Interviewer: The target is the guanine nucleotide exchange factor MSS4, from Pancrustacea: MPDCSENYENEISEGHNVRSIKCKFCNSIILKPSVASFTTVQFQLPLMKQTGGTNHPETEELSLFWMVTDMLMFENVGFSNTVGNNKYLTCADCEAGPIGYYDLSSKKSYVALSRVKHC

The starting binder is a nanobody: QVQLVESGGGLVQPGGSLRLSCAASGFTFSRFATAWFRQAPGKEREGVSWLKRGGGSTTYVDSVKDRFTISRHNANNTVYLQMNMLKPEDTAIYYCAAQLGSINIEDPELYFYWGQGTQVTVSS

A model of the two together, with the target as the first chain:
């Protein structure tokens, strides 16, 4: 049984998160069970920093995301300044991020599976 | 549906006091960072005071420090701005605003919820 596993196959049921989605560093709950929808989109997300850093860092391409259509569904989320058509998402309690991005056109939020814990 | 409604503005003489209220519906203030912004005629909107979510940390623009106090009152889900020693330069429409996060709290682009504003006029 994985303990906060990054093996995602068991974390998705009927397209939704089975377990809480939490900050890797401070353990704060970002999303409750069943709130998010799994999706595959390609996005160049800046490399993760524990605090402060979303400006012009190196990026990596990620494809596995928890999508959320209403920002009020988050228990905890912070936003960066606008970068192109997006804002980056962070943990509002410890500032770790980016954990994902917010698309200004669609008004959907995307939390990268590899940037959070599933417990 | 989130709503923020400001009240408490009005006409006051220099040196006087006002207390602005921002009542929220559709969410609980304790989960949000809250701010007051103001806009004088012909000028850009500027931040006045900021309250981090959870209510533990407050900050103020220098021109209002020691005169203005932001606070949150949980019993009625209301955020206040106590304004003392008012000056003509404080004349503006005052807006209440909220965001889910507390990072870059001074940046108005991060505030997704805004009230309609309340007029404060300081003159003799």
């Amino acid at each position: 049984m994985p303990d906060c596993s990054e093996n995602y196959e068991n974390e998705i049921s009927e397209g939704h998160n089975v377990r809480s989605i939490k900050c890797k560093f401070c353990n704060s709950i970002i999303l409750k069970p069943s709130v998010a929808s799994f999706t595959t989109v390609q996005f160049q997300l800046p490399l993760m920093k524990q605090t402060g850093g979303t400006n012009h860092p190196e990026t990596e391409e990620l494809s596995l995301f928890w999508m959320v259509t209403d920002m009020l569904m988050f228990e905890n989320v912070g936003f960066s300044n606008t970068v192109g058509n997006n804002k980056y998402l962070t943990c509002a309690d410890c500032e770790a991020g980016p954990i994902g991005y917010y698309d200004l056109s669609s008004k959907k939020s995307y939390v990268a599976l590899s940037r959070v814990k599933h417990c | 549906q989130v709503q923020l409604v400001e009240s408490g503005g009005g006409l006051v003489q220099p040196g006087g006091s006002l207390r602005l209220s921002c009542a929220a519906s559709g969410f609980t203030f304790s989960r949000f960072a809250t701010a007051w912004f103001r806009q004088a005629p012909g000028k850009e909107r500027e931040g006045v005071s900021w309250l981090k979510r959870g209510g533990g940390s407050t900050t103020y623009v220098d021109s209002v420090k020691d005169r203005f106090t932001i606070s949150r009152h949980n019993a009625n889900n209301t955020v206040y701005l106590q304004m003392n020693m008012l000056k003509p330069e404080d004349t503006a429409i005052y807006y209440c605003a909220a965001q889910l996060g507390s990072i870059n709290i001074e940046d108005p682009e991060l505030y997704f919820y805004w009230g309609q504003g309340t007029q404060v006029t300081v003159s003799s």

What is the site like?

Designer: Numbering each chain sequentially, the target presents helical M71 and L72, strand residues V77, G78, F79, K87 and T90, and polar loops including E75, N76, S80 to T82, D93 and E95. Every structure and outcome here is computed, with no measured affinity behind it.

Interviewer: How does the nanobody respond to T34M/I103L/Y113F?

Designer: This mutant is predicted to stabilize the complex and becomes the reference, the best design so far. The starting nanobody has no reliable placement, whereas now L103 in CDR3 rests against the target's T90 and E95, and F113 against its M71 and L72. Phenylalanine plausibly suits that greasy pair, though the mutations share the credit. M34 in CDR1 makes no lasting contact.

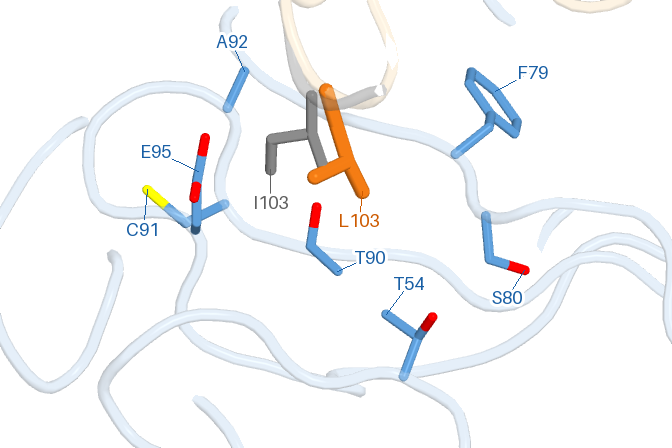
I103L near the target's F79, T90 and E95, with old side chains gray, new ones orange and target residues blue. In every panel, a dashed line is a polar contact in that particular model; the text goes by what most predictions agree on, which may be fewer bonds.

Interviewer: What does S30I/D107S do on top of that?

Designer: Predicted affinity increases, so both are kept. In CDR3, D107 only grazes the target's N81, while S107 hydrogen-bonds to it. The binder's E109 also gains contact with N81 and hydrogen bonds to the target's T82, including its backbone. A small, neutral serine may help this polar stretch settle. Position 30 in CDR1 stays off the target.

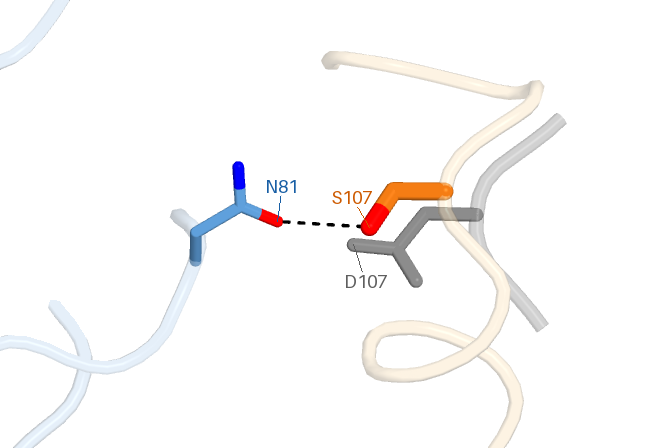
D107S beside the target's N81.

Interviewer: And F32W/L100P?

Designer: The calculation favors it, making it the new reference. W32 in CDR1 lies against the target's L72, as phenylalanine does. P100 in CDR3 keeps leucine's contacts with the target's V77 and F79 but gives up M71. The contacts alone don't explain the gain; perhaps the larger ring covers L72 better, or proline stiffens the loop.

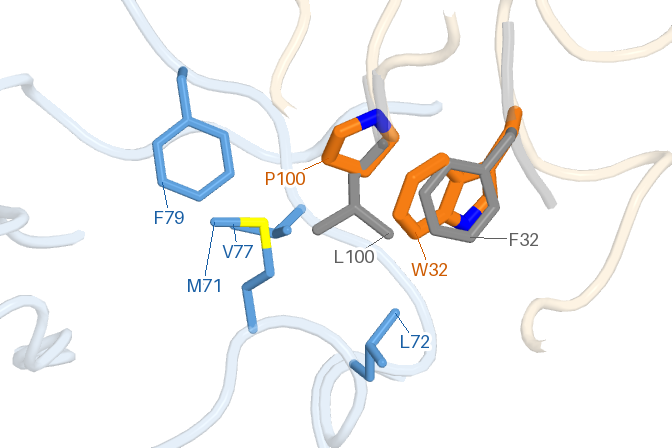
L100P and F32W with the target's M71, L72, V77 and F79.

Interviewer: What about T28I/Q99M/P108E?

Designer: That is expected to be a stronger binder, and all three carry forward. I28 in CDR1 newly brushes the target's E75, while CDR3 positions 99 and 108 have no persistent contact before or after. Elsewhere, the binder's R31 now meets E75 and its R53 hydrogen-bonds to the target's N76, so the benefit may come indirectly through loop positioning.

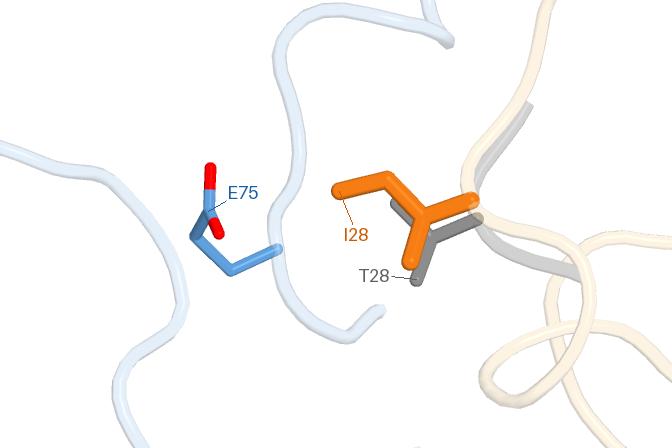
T28I near the target's E75.

Interviewer: What happens with W32F/N104G?

Designer: Predicted affinity falls sharply, and the reference stands. F32 still meets the target's L72, and the binder's P100 and F113 even gain contact with M71. In CDR3, glycine loses the light touch that N104 has on the target's F79, S80 and N81. It might loosen the loop, but the smaller ring at 32 could matter too.

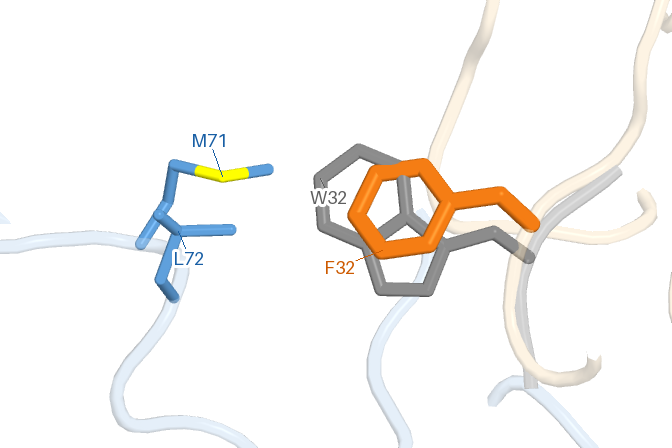
W32F beside the target's M71 and L72.

Interviewer: How does G26S/P100V/F112W fare?

Designer: It is predicted to be severely damaging, with no dependable binding arrangement. In the reference, G26 in CDR1 skims the target's L72, P100 lies on its F79, and F112 in CDR3 nestles among its M71, F79 and K87. Tryptophan might crowd that spot, and replacing glycine or proline can alter the backbone, but these effects can't be separated.

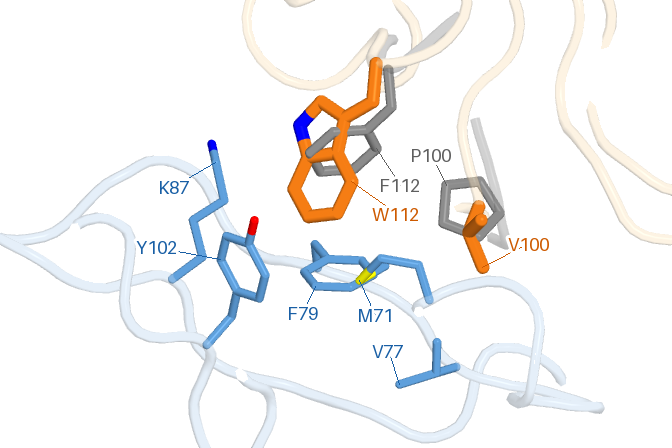
F112W and P100V with the target's M71, V77, F79, K87 and Y102.

Interviewer: And L103I/N104G?

Designer: The calculation strongly disfavors it. Isoleucine reaches the target's T90 and E95 just as leucine does, but G104 again loses touch with F79, S80 and N81, and the binder's R53 drops its hydrogen bond to the target's N76. Recurring trouble with glycine suggests that N104 helps shape CDR3, although isoleucine's branching next to the backbone could also contribute.

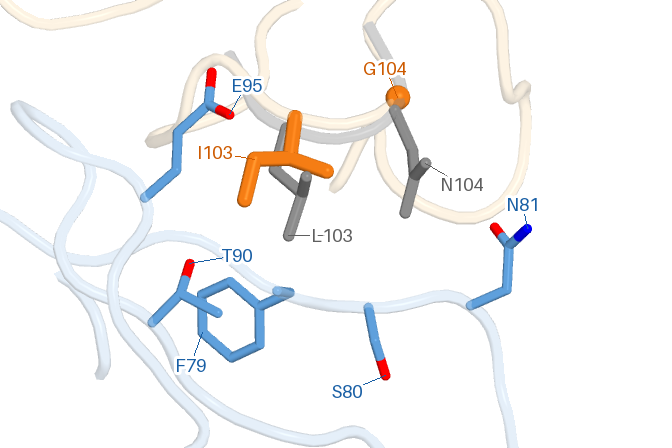
L103I and N104G with the target's F79, S80, N81, T90 and E95.

Interviewer: What is the outcome for T58A/E106R?

Designer: The pair is predicted to be advantageous and joins the reference. Neither position 58 in CDR2 nor 106 in CDR3 has a sustained target contact, before or after, so the interface offers no direct explanation. Reversing the charge at 106 could suit the site's acidic residues from a distance, but that is conjecture.

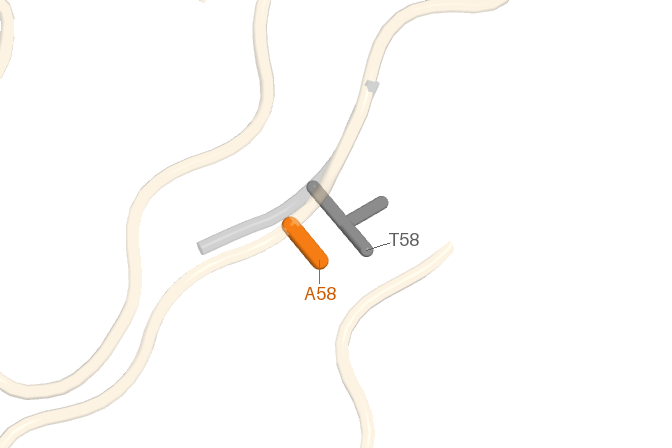
T58A, with no target residue close enough to be drawn.

Interviewer: Where does N104D/E109T lead?

Designer: To a large decrease in predicted affinity. E109 in CDR3 lies along the target's N81, hydrogen-bonds to T82 and forms a salt bridge with K87. Threonine, shorter and uncharged, manages only a hydrogen bond to N81. D104 retains a faint contact with N81 alone, and the binder's R53 lets go of the target's N76. Losing glutamate's reach and charge probably contributes.

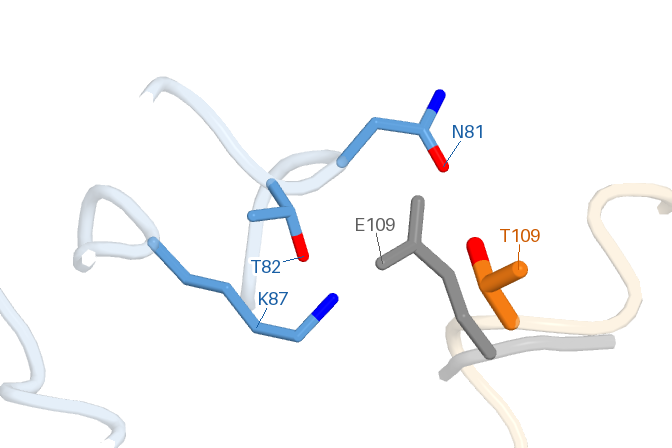
E109T with the target's N81, T82 and K87.

Interviewer: What about G26L/L110K?

Designer: It is predicted to destabilize the complex greatly, leaving the nanobody's position uncertain. L110 in CDR3 normally sits against the target's F79, S80 and K87. Lysine there would put a positive charge beside both an aromatic ring and another lysine, a plausible mismatch. Leucine at 26 also adds bulk where glycine passes close to the target's L72.

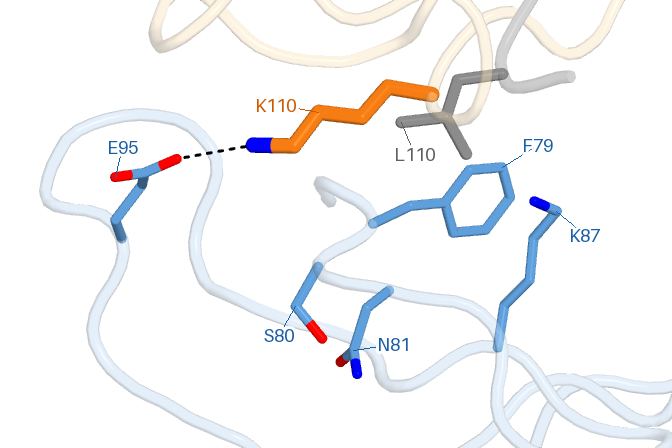
L110K with the target's F79, S80, N81, K87 and E95.

Interviewer: And I30S/S107D/F113Y, which restores starting residues?

Designer: This is expected to be a much weaker binder. D107 keeps the hydrogen bond to the target's N81, so that bond alone doesn't distinguish it from serine. Y113 only grazes the target's L72, where phenylalanine sits firmly, and the binder's L110 loses the target's S80. Position 30 remains out of contact. Poorer nonpolar fit may explain part of the decline.

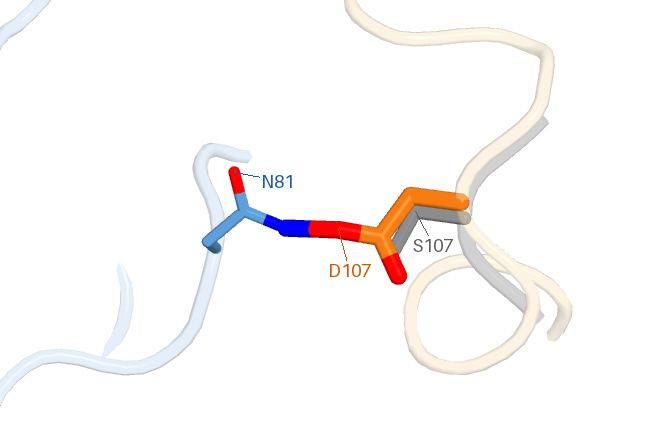
S107D next to the target's N81.

Interviewer: How does P100K/L103I/S107D compare?

Designer: It is heavily disfavored by the calculation, and no trustworthy pose emerges. In the reference, P100 meets the target's F79, L103 its E95 and S107 its N81. Lysine would bring charge to a hydrophobic surface and remove proline's constraint. However, I103 and D107 each appear in another disfavored mutant, so lysine can't take all the blame.

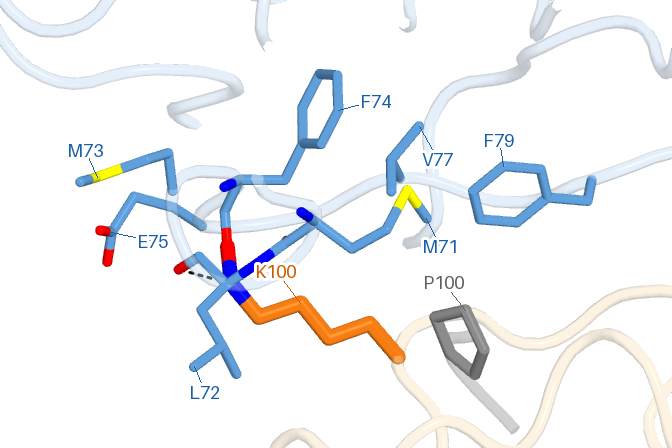
P100K with the target's M71 to E75, V77 and F79.

Interviewer: What does R31Q/L110I do?

Designer: Predicted affinity drops steeply, and the model cannot place the nanobody with confidence. R31 in CDR1 lies along the target's E75, forming a salt bridge and a hydrogen bond to its backbone. Glutamine cannot supply that charge. Isoleucine keeps position 110 hydrophobic, but its shape may fit the target's F79, S80 and K87 less well.

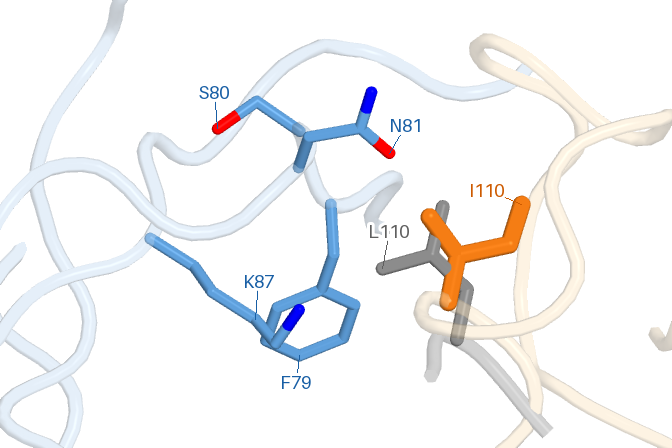
L110I with the target's F79, S80, N81 and K87.

Interviewer: And G26Y/R31Q/E109M?

Designer: That combination is predicted to be highly damaging, again without a credible pose. It removes the charges with which the binder's R31 pairs with the target's E75, and its E109 with the target's K87. Methionine has length but cannot replace glutamate's hydrogen bonds to T82. Tyrosine also adds a large ring near the target's L72, so several causes are plausible.

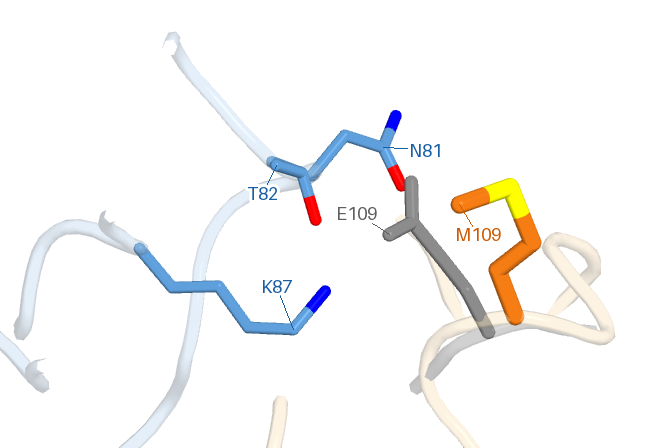
E109M, laid onto the earlier design's pose, with the target's N81, T82 and K87.

Interviewer: What is predicted for R53K/S107G?

Designer: A far weaker binder. R53 in CDR2 hydrogen-bonds to the target's N76 and A92 backbone, rests on A92 and forms a salt bridge with D93. Lysine preserves only the salt bridge, lacking arginine's broad hydrogen-bonding head. G107 loses the target's N81, and the binder's L110 comes away from F79, S80 and K87, although its F112 gains the target's Y102. Keeping the charge appears insufficient in this pairing.

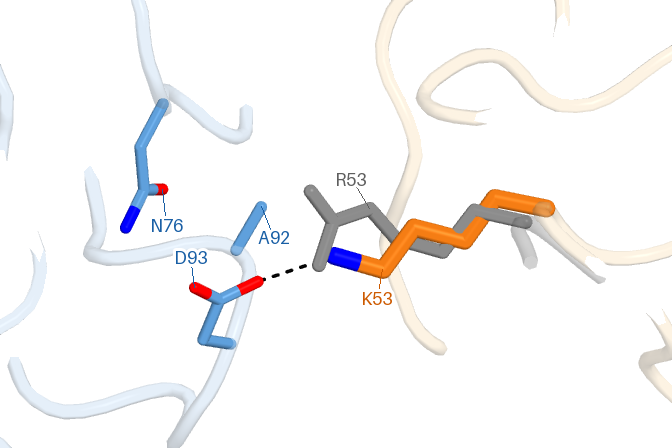
R53K with the target's N76, A92 and D93.

Interviewer: How about R53Y/F112I?

Designer: It is predicted to destabilize the complex, though less drastically. Y53 keeps the interactions with the target's A92 but loses N76 and D93. I112 retains the target's F79 without reaching M71 or K87. The binder's R31 picks up a salt bridge to D93, and its P100 gains M71 and V77, perhaps softening the loss. Meanwhile, its W32 leaves the target's L72, and S107 and E109 give up interactions with N81.

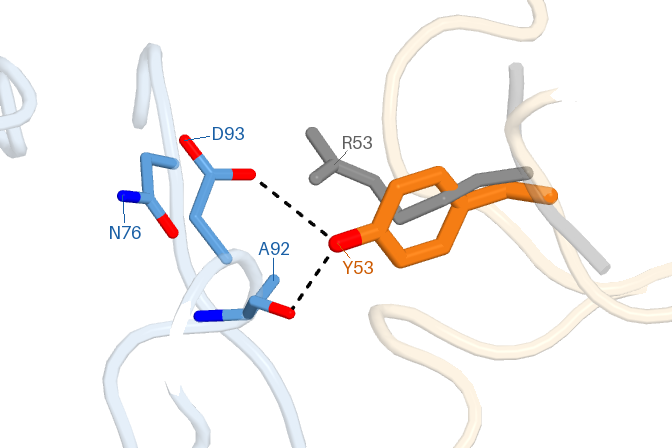
R53Y with the target's N76, A92 and D93.

Interviewer: And L103Y/N104H/F113L?

Designer: The calculation disfavors it by a wide margin. Y103 still contacts the target's E95, but H104 now brushes E95 instead of F79, S80 and N81. L113 loses the target's L72, suggesting that leucine cannot match the ring's reach. The binder's S102 gains a hydrogen bond to the target's A92 backbone, which apparently doesn't compensate.

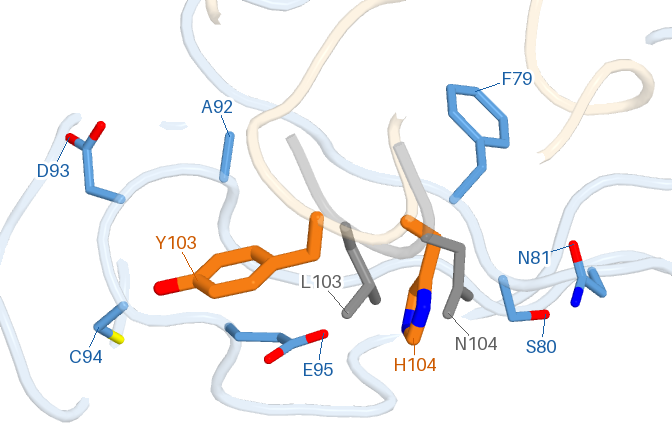
L103Y and N104H with the target's F79 to N81 and A92 to E95.

Interviewer: What comes of I30S/N104G?

Designer: Predicted affinity decreases greatly, and the pose becomes unreliable. In the reference, I30 has no regular target contact, and N104 only skims the target's F79, S80 and N81. Such sparse contacts don't explain the loss. Every mutant replacing N104 fares badly, consistent with a role in loop shape, though none changes it alone.

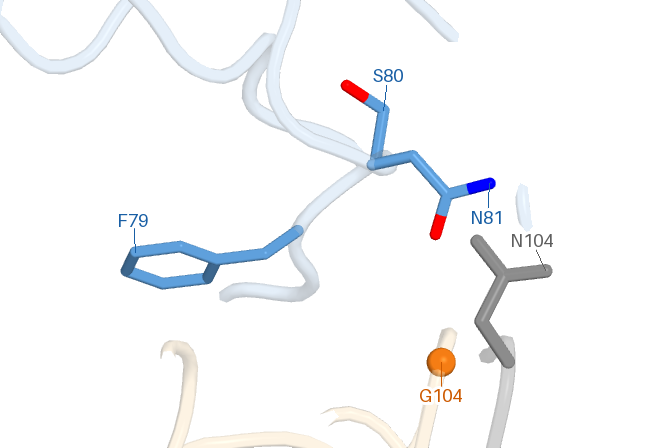
N104G beside the target's F79, S80 and N81.

Interviewer: Which design is best overall?

Designer: The reference established by T58A/E106R, which also carries T28I/S30I/F32W/T34M/Q99M/L100P/I103L/D107S/P108E/Y113F. It is expected to be a much stronger binder than the start, with a confidently modelled interface.

Its sequence is: QVQLVESGGGLVQPGGSLRLSCAASGFIFIRWAMAWFRQAPGKEREGVSWLKRGGGSATYVDSVKDRFTISRHNANNTVYLQMNMLKPEDTAIYYCAAMPGSLNIRSEELYFFWGQGTQVTVSS

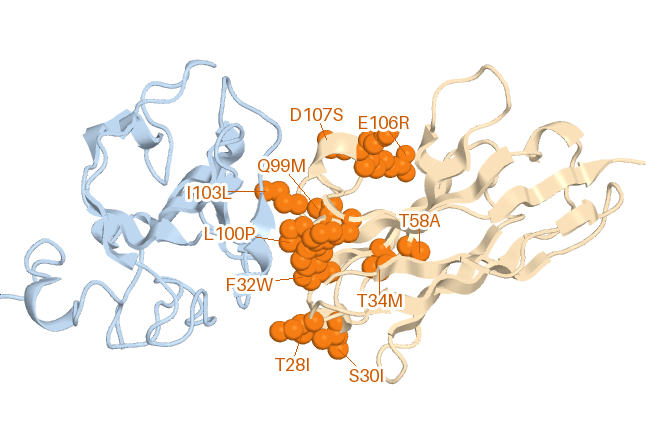
The whole final complex, with the target pale blue, the binder pale orange and side chains that differ from the start as orange spheres.

Interviewer: What does this target want from a binder?

Designer: The predictions favor hydrophobic cover flanked by well-matched polar groups. The binder's W32, F113 and framework V2 meet the target's L72. Its P100, L110 and F112 gather around the target's F79, with F112 also reaching M71, while L103 rests against the target's E95.

On the polar side, they favor arginine at binder position 31 for the target's E75, arginine at 53 for its N76, A92 and D93, glutamate at 109 for its N81, T82 and K87, and serine at 107 for its N81. Glycine at 26 and asparagine at 104 look worth keeping despite their light contacts.

The calculations disfavor mutants that remove those charges, put lysine against the target's F79, or reshape the nonpolar side chains, even conservatively. Because the mutations always come in groups, each preference for a single position remains an inference.